The target was a PH domain-containing protein from Planotetraspora, and the sequence used may represent a single domain of it. The binding site combined basic side chains with exposed hydrophobic ones, contributed by a helix, strands and several loops. All structures and binding outcomes reported here were computed, and none was measured.

Target sequence: MKQKLHDALITIATPLLNPGETPAATGRARVGKVSIARNAALAAASMLLSGGTVGVYAMNKAYYVLLTSERLLLLEPHWLTSRPTAKVLGDIPRPLLSIEDVKRSVMTSVTLSISGEDKGLLLKYPTFDREGAELLLKAFGVAPSLTN

Starting design, a 65-residue minibinder: LEEQLEALFDRHIAGFSDSDKEIIKSAMYPIIRELIERGYSDDDILDIVEEKLKDYIVDFVEENQ

Computed backbone of the complex, before any changes:
């Protein structure tokens, strides 16, 4: 992600962070929901207990993705300028997240599971922000691509 | 501004057909007009349009796969 946009995202997000909470990865990705097959039994339990921790009902729209020391934030881009805004559309505690799948093709697609949820997140990073995907993966201990 | 916008388009859509280039450029012009009407500087307009263009190209490529 362009340095100017990285700096803008950090600036707009900083007032939203808890004391001691630090940014770990920034990027811009299209966000979708995906079914996690092994979590089908959790879907039944989750529907009975509460609405879960995911507030984003993605329409394959681009969002600013900010992973912190404590959580994953999804922030809405401005409708005209596409610059970061403080409108939080997703707020998921980091301990609930696990990497389910990584596909490094034209786009870099990262599938995240959410503990206690039958649906996970699909983050599709365009080629121009592949670095954003790799920063996220590094934060979860996934090695960078060495292919070719 | 106009010369700088043309250079921006050339940088990002040089590999598309002339027909596809026209479609992509036509999608950007309403955005450019709105930014001009709202009084954004030339540097801001170029920066914003670059990000809009990159996002549009992603959508354009996905729709035509």

In the starting model, binder helix 2 rested against the target's W79/L80 loop. Binder helix 3 ran across the rest of the site, presenting acidic side chains to target K2, K4, R28, R30, R83 and K124. Each mutant was made from, and compared with, the current lead, initially the starting design.

## Mutant 1: K54Q

K54Q, in binder helix 3, was predicted to weaken binding. Both lysine and glutamine packed against target F128, so the contacts did not explain the difference. The replacement was not retained.

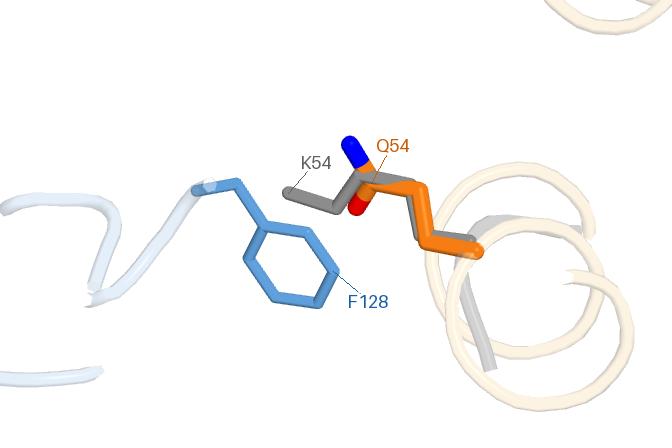
K54Q beside target F128, with the old side chain in gray, the new one in orange and target residues in blue. In every panel, a dashed line is a polar contact in that particular model; the description keeps to bonds found in a majority of the models.

## Mutant 2: I48W

With I48W, predicted affinity decreased sharply. The helix 3 isoleucine had packed against target T81 and R83, whereas tryptophan could not be placed reliably. Its large indole ring may not have fitted against this loop, and isoleucine was kept.

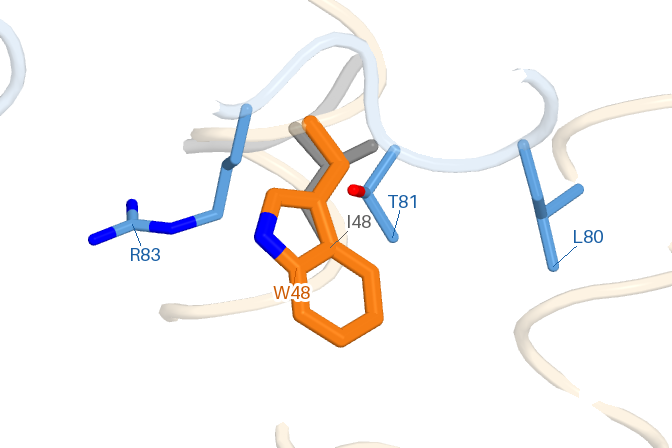
I48W with target L80, T81 and R83.

## Mutant 3: K52Y

The K52Y mutant scored far below the current lead. In helix 3, lysine had hydrogen-bonded to target S82 and the backbone of W79 and L80, while lying along L80, T81 and S82. Tyrosine's placement was uncertain, but a rigid, neutral ring plausibly could not substitute for a flexible, positively charged donor. K52 stayed.

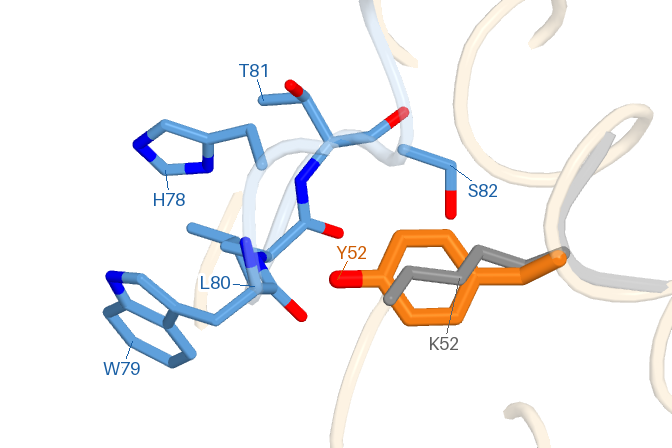
K52Y, laid onto the earlier design's pose, with target residues H78 to S82.

## Mutant 4: V58L

V58L came out behind in the prediction and was dropped. Valine, further along helix 3, had packed against target R30. No dependable pose was obtained for leucine, so poor accommodation of its longer side chain was only a tentative explanation.

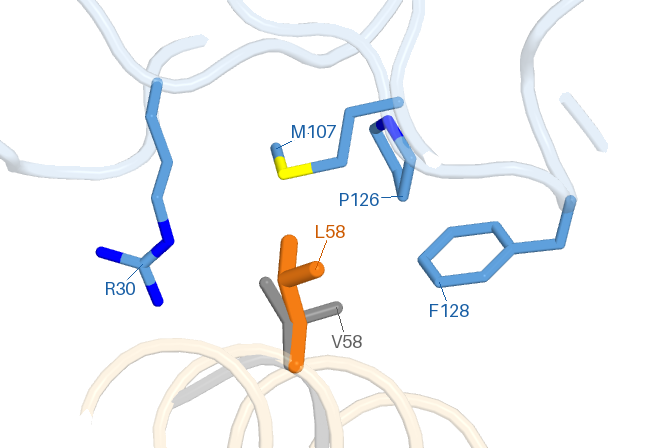
V58L with target R30, M107, P126 and F128.

## Mutant 5: E62M

Predicted binding was essentially unchanged by E62M. Near the end of helix 3, a salt bridge to target K124 gave way to methionine packing on target M107. The interactions may have been of similar value, or both of little consequence. The current lead kept E62.

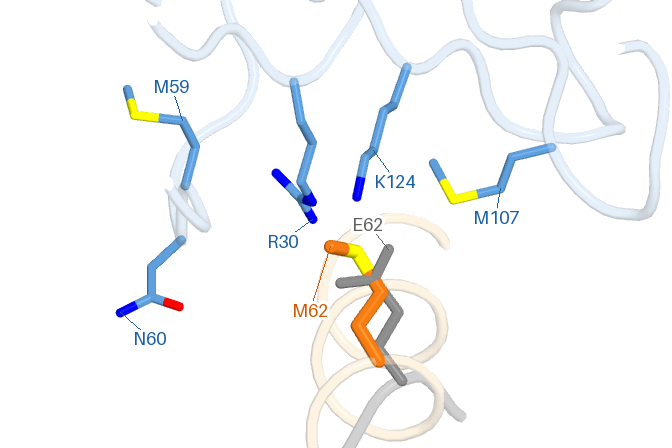
E62M with target R30, M59, N60, M107 and K124.

## Mutant 6: E51L

E51L was predicted to strengthen binding. The helix 3 glutamate had touched target L5 and formed a salt bridge with target R28. Leucine gave up that bridge and packed against L5, R28 and S82, suggesting that this spot suited a nonpolar group better than a charge.

Elsewhere, binder D55 gained a salt bridge to target R30, and binder V58 reached target P126. Binder K52 lost its packing along the target's L80 loop, and binder K54 now lay near the like charge of target K2. This mutant became the current lead.

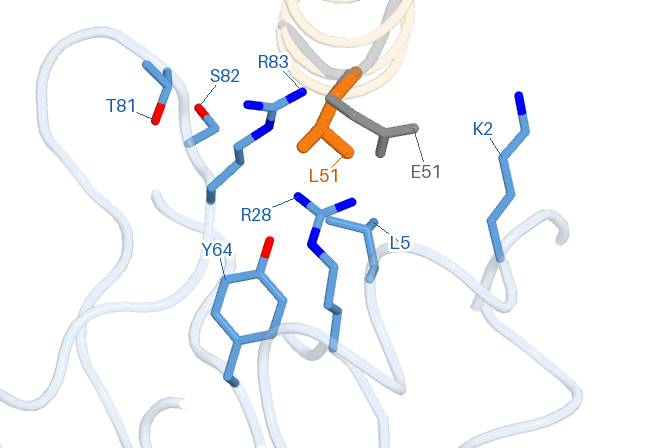
E51L with target K2, L5, R28, Y64, T81, S82 and R83.

## Mutant 7: V58T

V58T was predicted to bind much worse than the current lead and was discarded. Valine had packed against target R30, P126 and F128, but threonine kept only R30, and the bridge from binder D55 to R30 also disappeared. Threonine has nearly valine's shape, so placing a hydroxyl against a nonpolar patch was the likely cost.

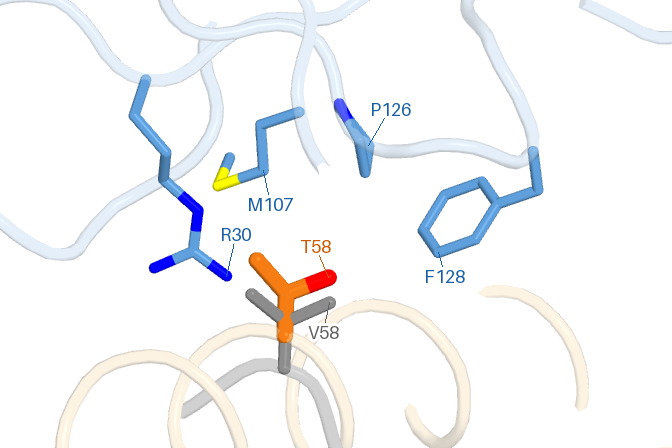
V58T with target R30, M107, P126 and F128.

## Mutant 8: K54Q

In the E51L background, K54Q again scored below the current lead. Glutamine preserved the packing on target F128, removed the like-charge pairing with target K2 and added a hydrogen bond to target R28. These apparently favorable changes left the result unexplained, and lysine was retained.

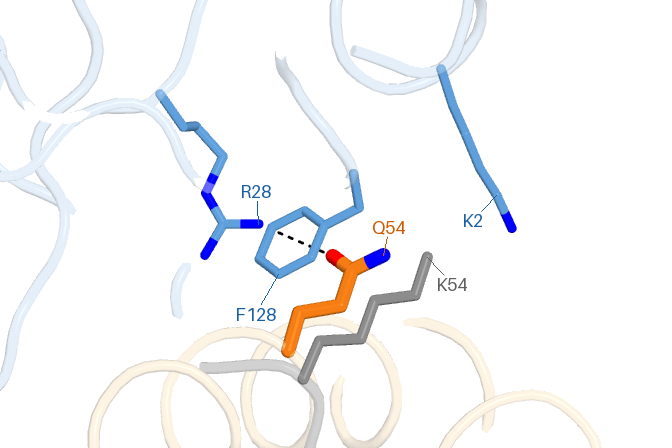
K54Q with target K2, R28 and F128.

## Mutant 9: K54R

K54R came out roughly level in the prediction and was not adopted. Arginine packed on target F128 without the close approach to target K2, although binder V58 lost its own contact with F128. Together with the glutamine results, this suggested a preference for a long, basic side chain here.

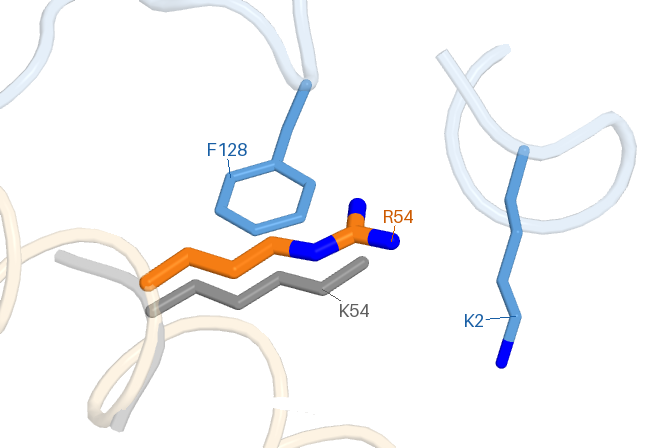
K54R with target K2 and F128.

## Mutant 10: E34D

Predicted affinity decreased with E34D, in binder helix 2. Glutamate had packed against target L80, which the shorter aspartate hardly reached, and binder R38 lost contact with target W79. Since the charge was conserved, side-chain length probably mattered. E34 was kept.

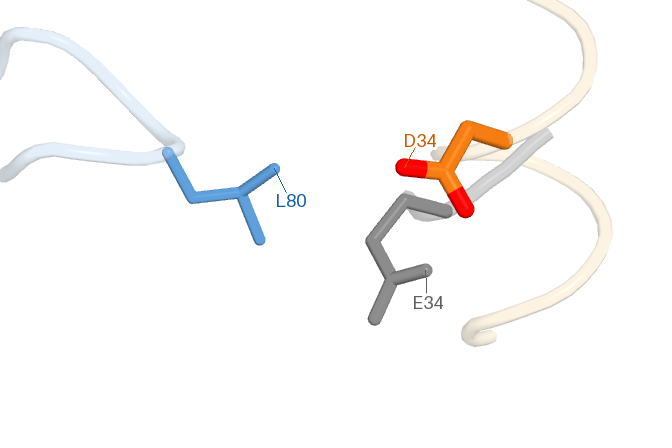
E34D with target L80.

## Mutant 11: D59F

D59F fell far behind the current lead in the prediction. The helix 3 aspartate had formed a salt bridge with target R30 and packed on target N60. Phenylalanine kept only the N60 contact, and binder D55 also lost its bridge to R30. Leaving that arginine without its acidic partners was probably costly, and the replacement was rejected.

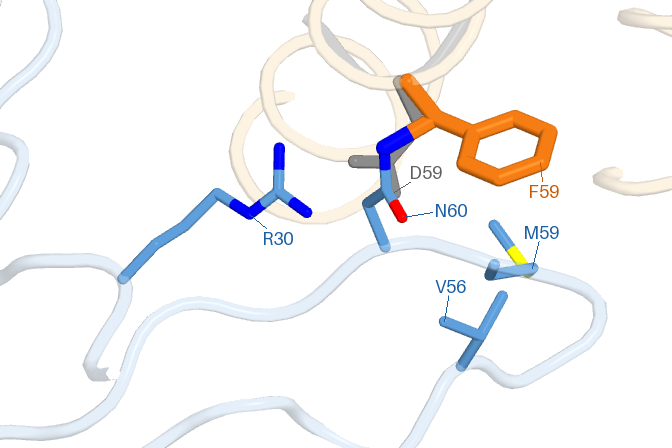
D59F with target R30, V56, M59 and N60.

## Mutant 12: D59E

The D59E mutant was predicted to bind worse and was set aside. Despite keeping the negative charge, glutamate only grazed target R30 and N60, and the bridge from binder D55 to R30 was again lost. Pairing with R30 appeared to depend on aspartate's shorter reach as well as its charge.

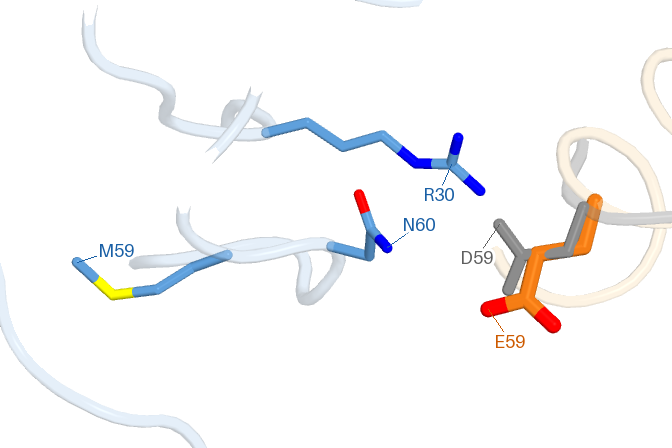
D59E with target R30, M59 and N60.

## Mutant 13: D44W

D44W lowered predicted affinity. Early in helix 3, aspartate had formed a salt bridge with target R83. Tryptophan packed against that arginine instead, while binder I48 lost contact with it. Aromatic packing apparently did not compensate for the lost ion pair, so D44 remained.

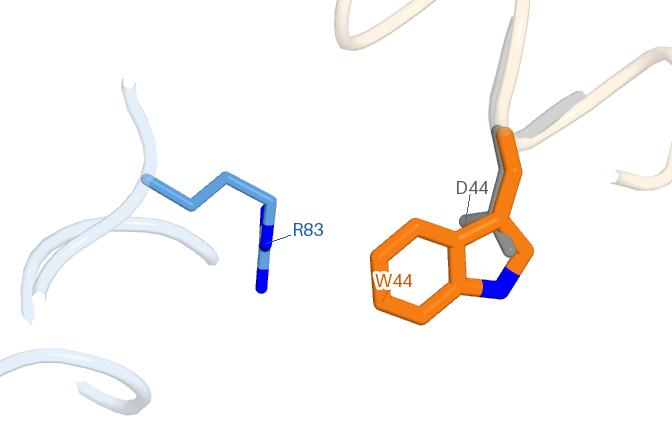
D44W with target R83.

## Mutant 14: I31V

The I31V mutant scored about the same as the current lead. At this helix 2 position, both isoleucine and valine made only marginal contact with target L80, consistent with a peripheral role. The replacement was not carried forward.

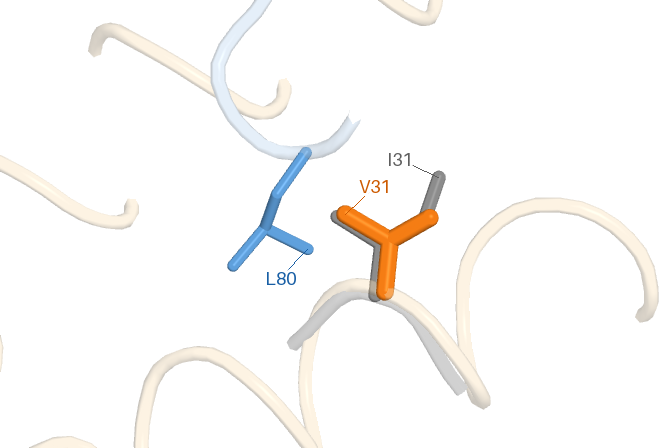
I31V with target L80.

## Mutant 15: D44E

Binding was predicted to weaken with D44E. The salt bridge to target R83 was lost, as the longer glutamate scarcely touched it. Neither replacement at this position had preserved the bridge, suggesting that aspartate held its charge at a suitable distance. It was retained.

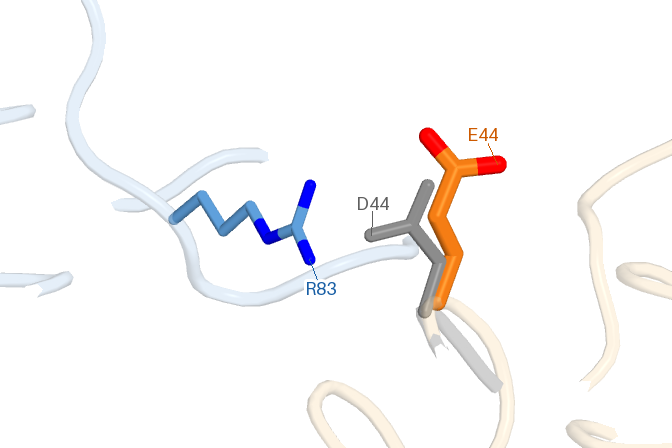
D44E with target R83.

## Mutant 16: K52R

With K52R, predicted affinity increased. Lysine had hydrogen-bonded to target S82 and the backbone of W79 and L80, whereas arginine bonded only to the L80 backbone. Binder K54 also no longer lay close to target K2. The contacts did not clearly explain the gain, although arginine, unlike tyrosine, remained a flexible, positively charged donor and may have met the backbone with better geometry. This mutant became the current lead.

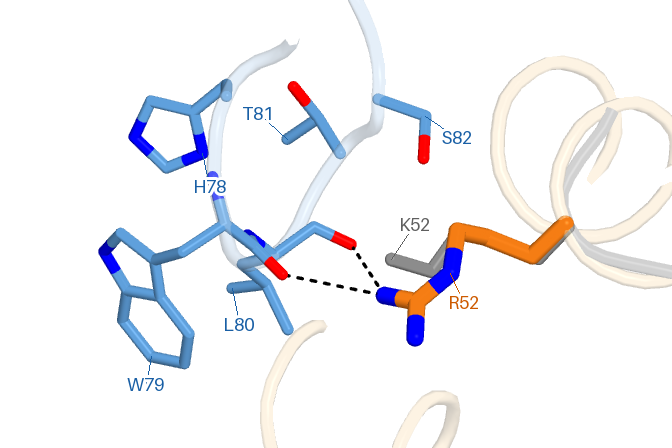
K52R with target residues H78 to S82.

## Final design

The best design overall carried E51L+K52R. It was predicted to bind far better than the starting design, and its interface was modelled with confidence.

Final sequence: LEEQLEALFDRHIAGFSDSDKEIIKSAMYPIIRELIERGYSDDDILDIVELRLKDYIVDFVEENQ

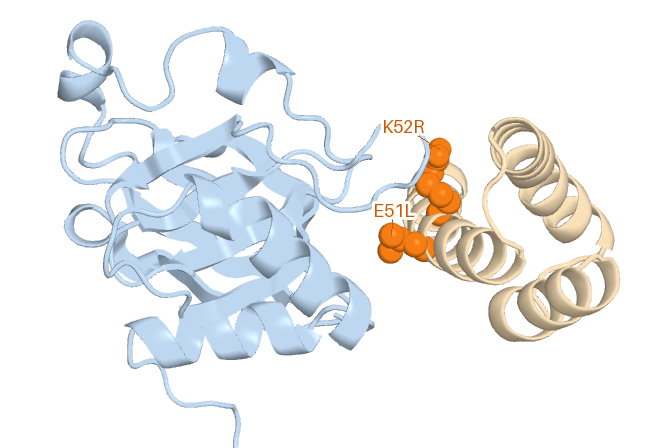
The final complex, with the target in pale blue, the binder in pale orange and the side chains at the replaced positions 51 and 52 as orange spheres.

## Features favored by the target

The predictions favored a binder whose helix 3 combined well-placed acids with compact nonpolar side chains. Aspartate was preferred at binder positions 44 and 59, opposite target R83 and R30. Binder D47, E50 and D55 paired with target K4, K2 and R28, respectively, but were not varied. Between these charges, the models favored leucine over glutamate at binder position 51, against target L5, R28 and S82. They also favored isoleucine at 48, against target T81 and R83, and valine at 58, against target R30, P126 and F128.

Long, basic side chains were preferred at binder position 52, where arginine met the target's L80 backbone, and at 54, where lysine or arginine lay against target F128. On binder helix 2, E34 and L35 covered target L80, and R38 covered W79. Binder positions 31 and 62 tolerated the replacements tried.

The predictions argued against the bulky aromatics tried at binder positions 44, 48, 52 and 59, glutamine at 54, and a larger or more polar residue at 58. They also disfavored exchanging aspartate and glutamate at 34, 44 or 59, where the right charge appeared insufficient without the right length.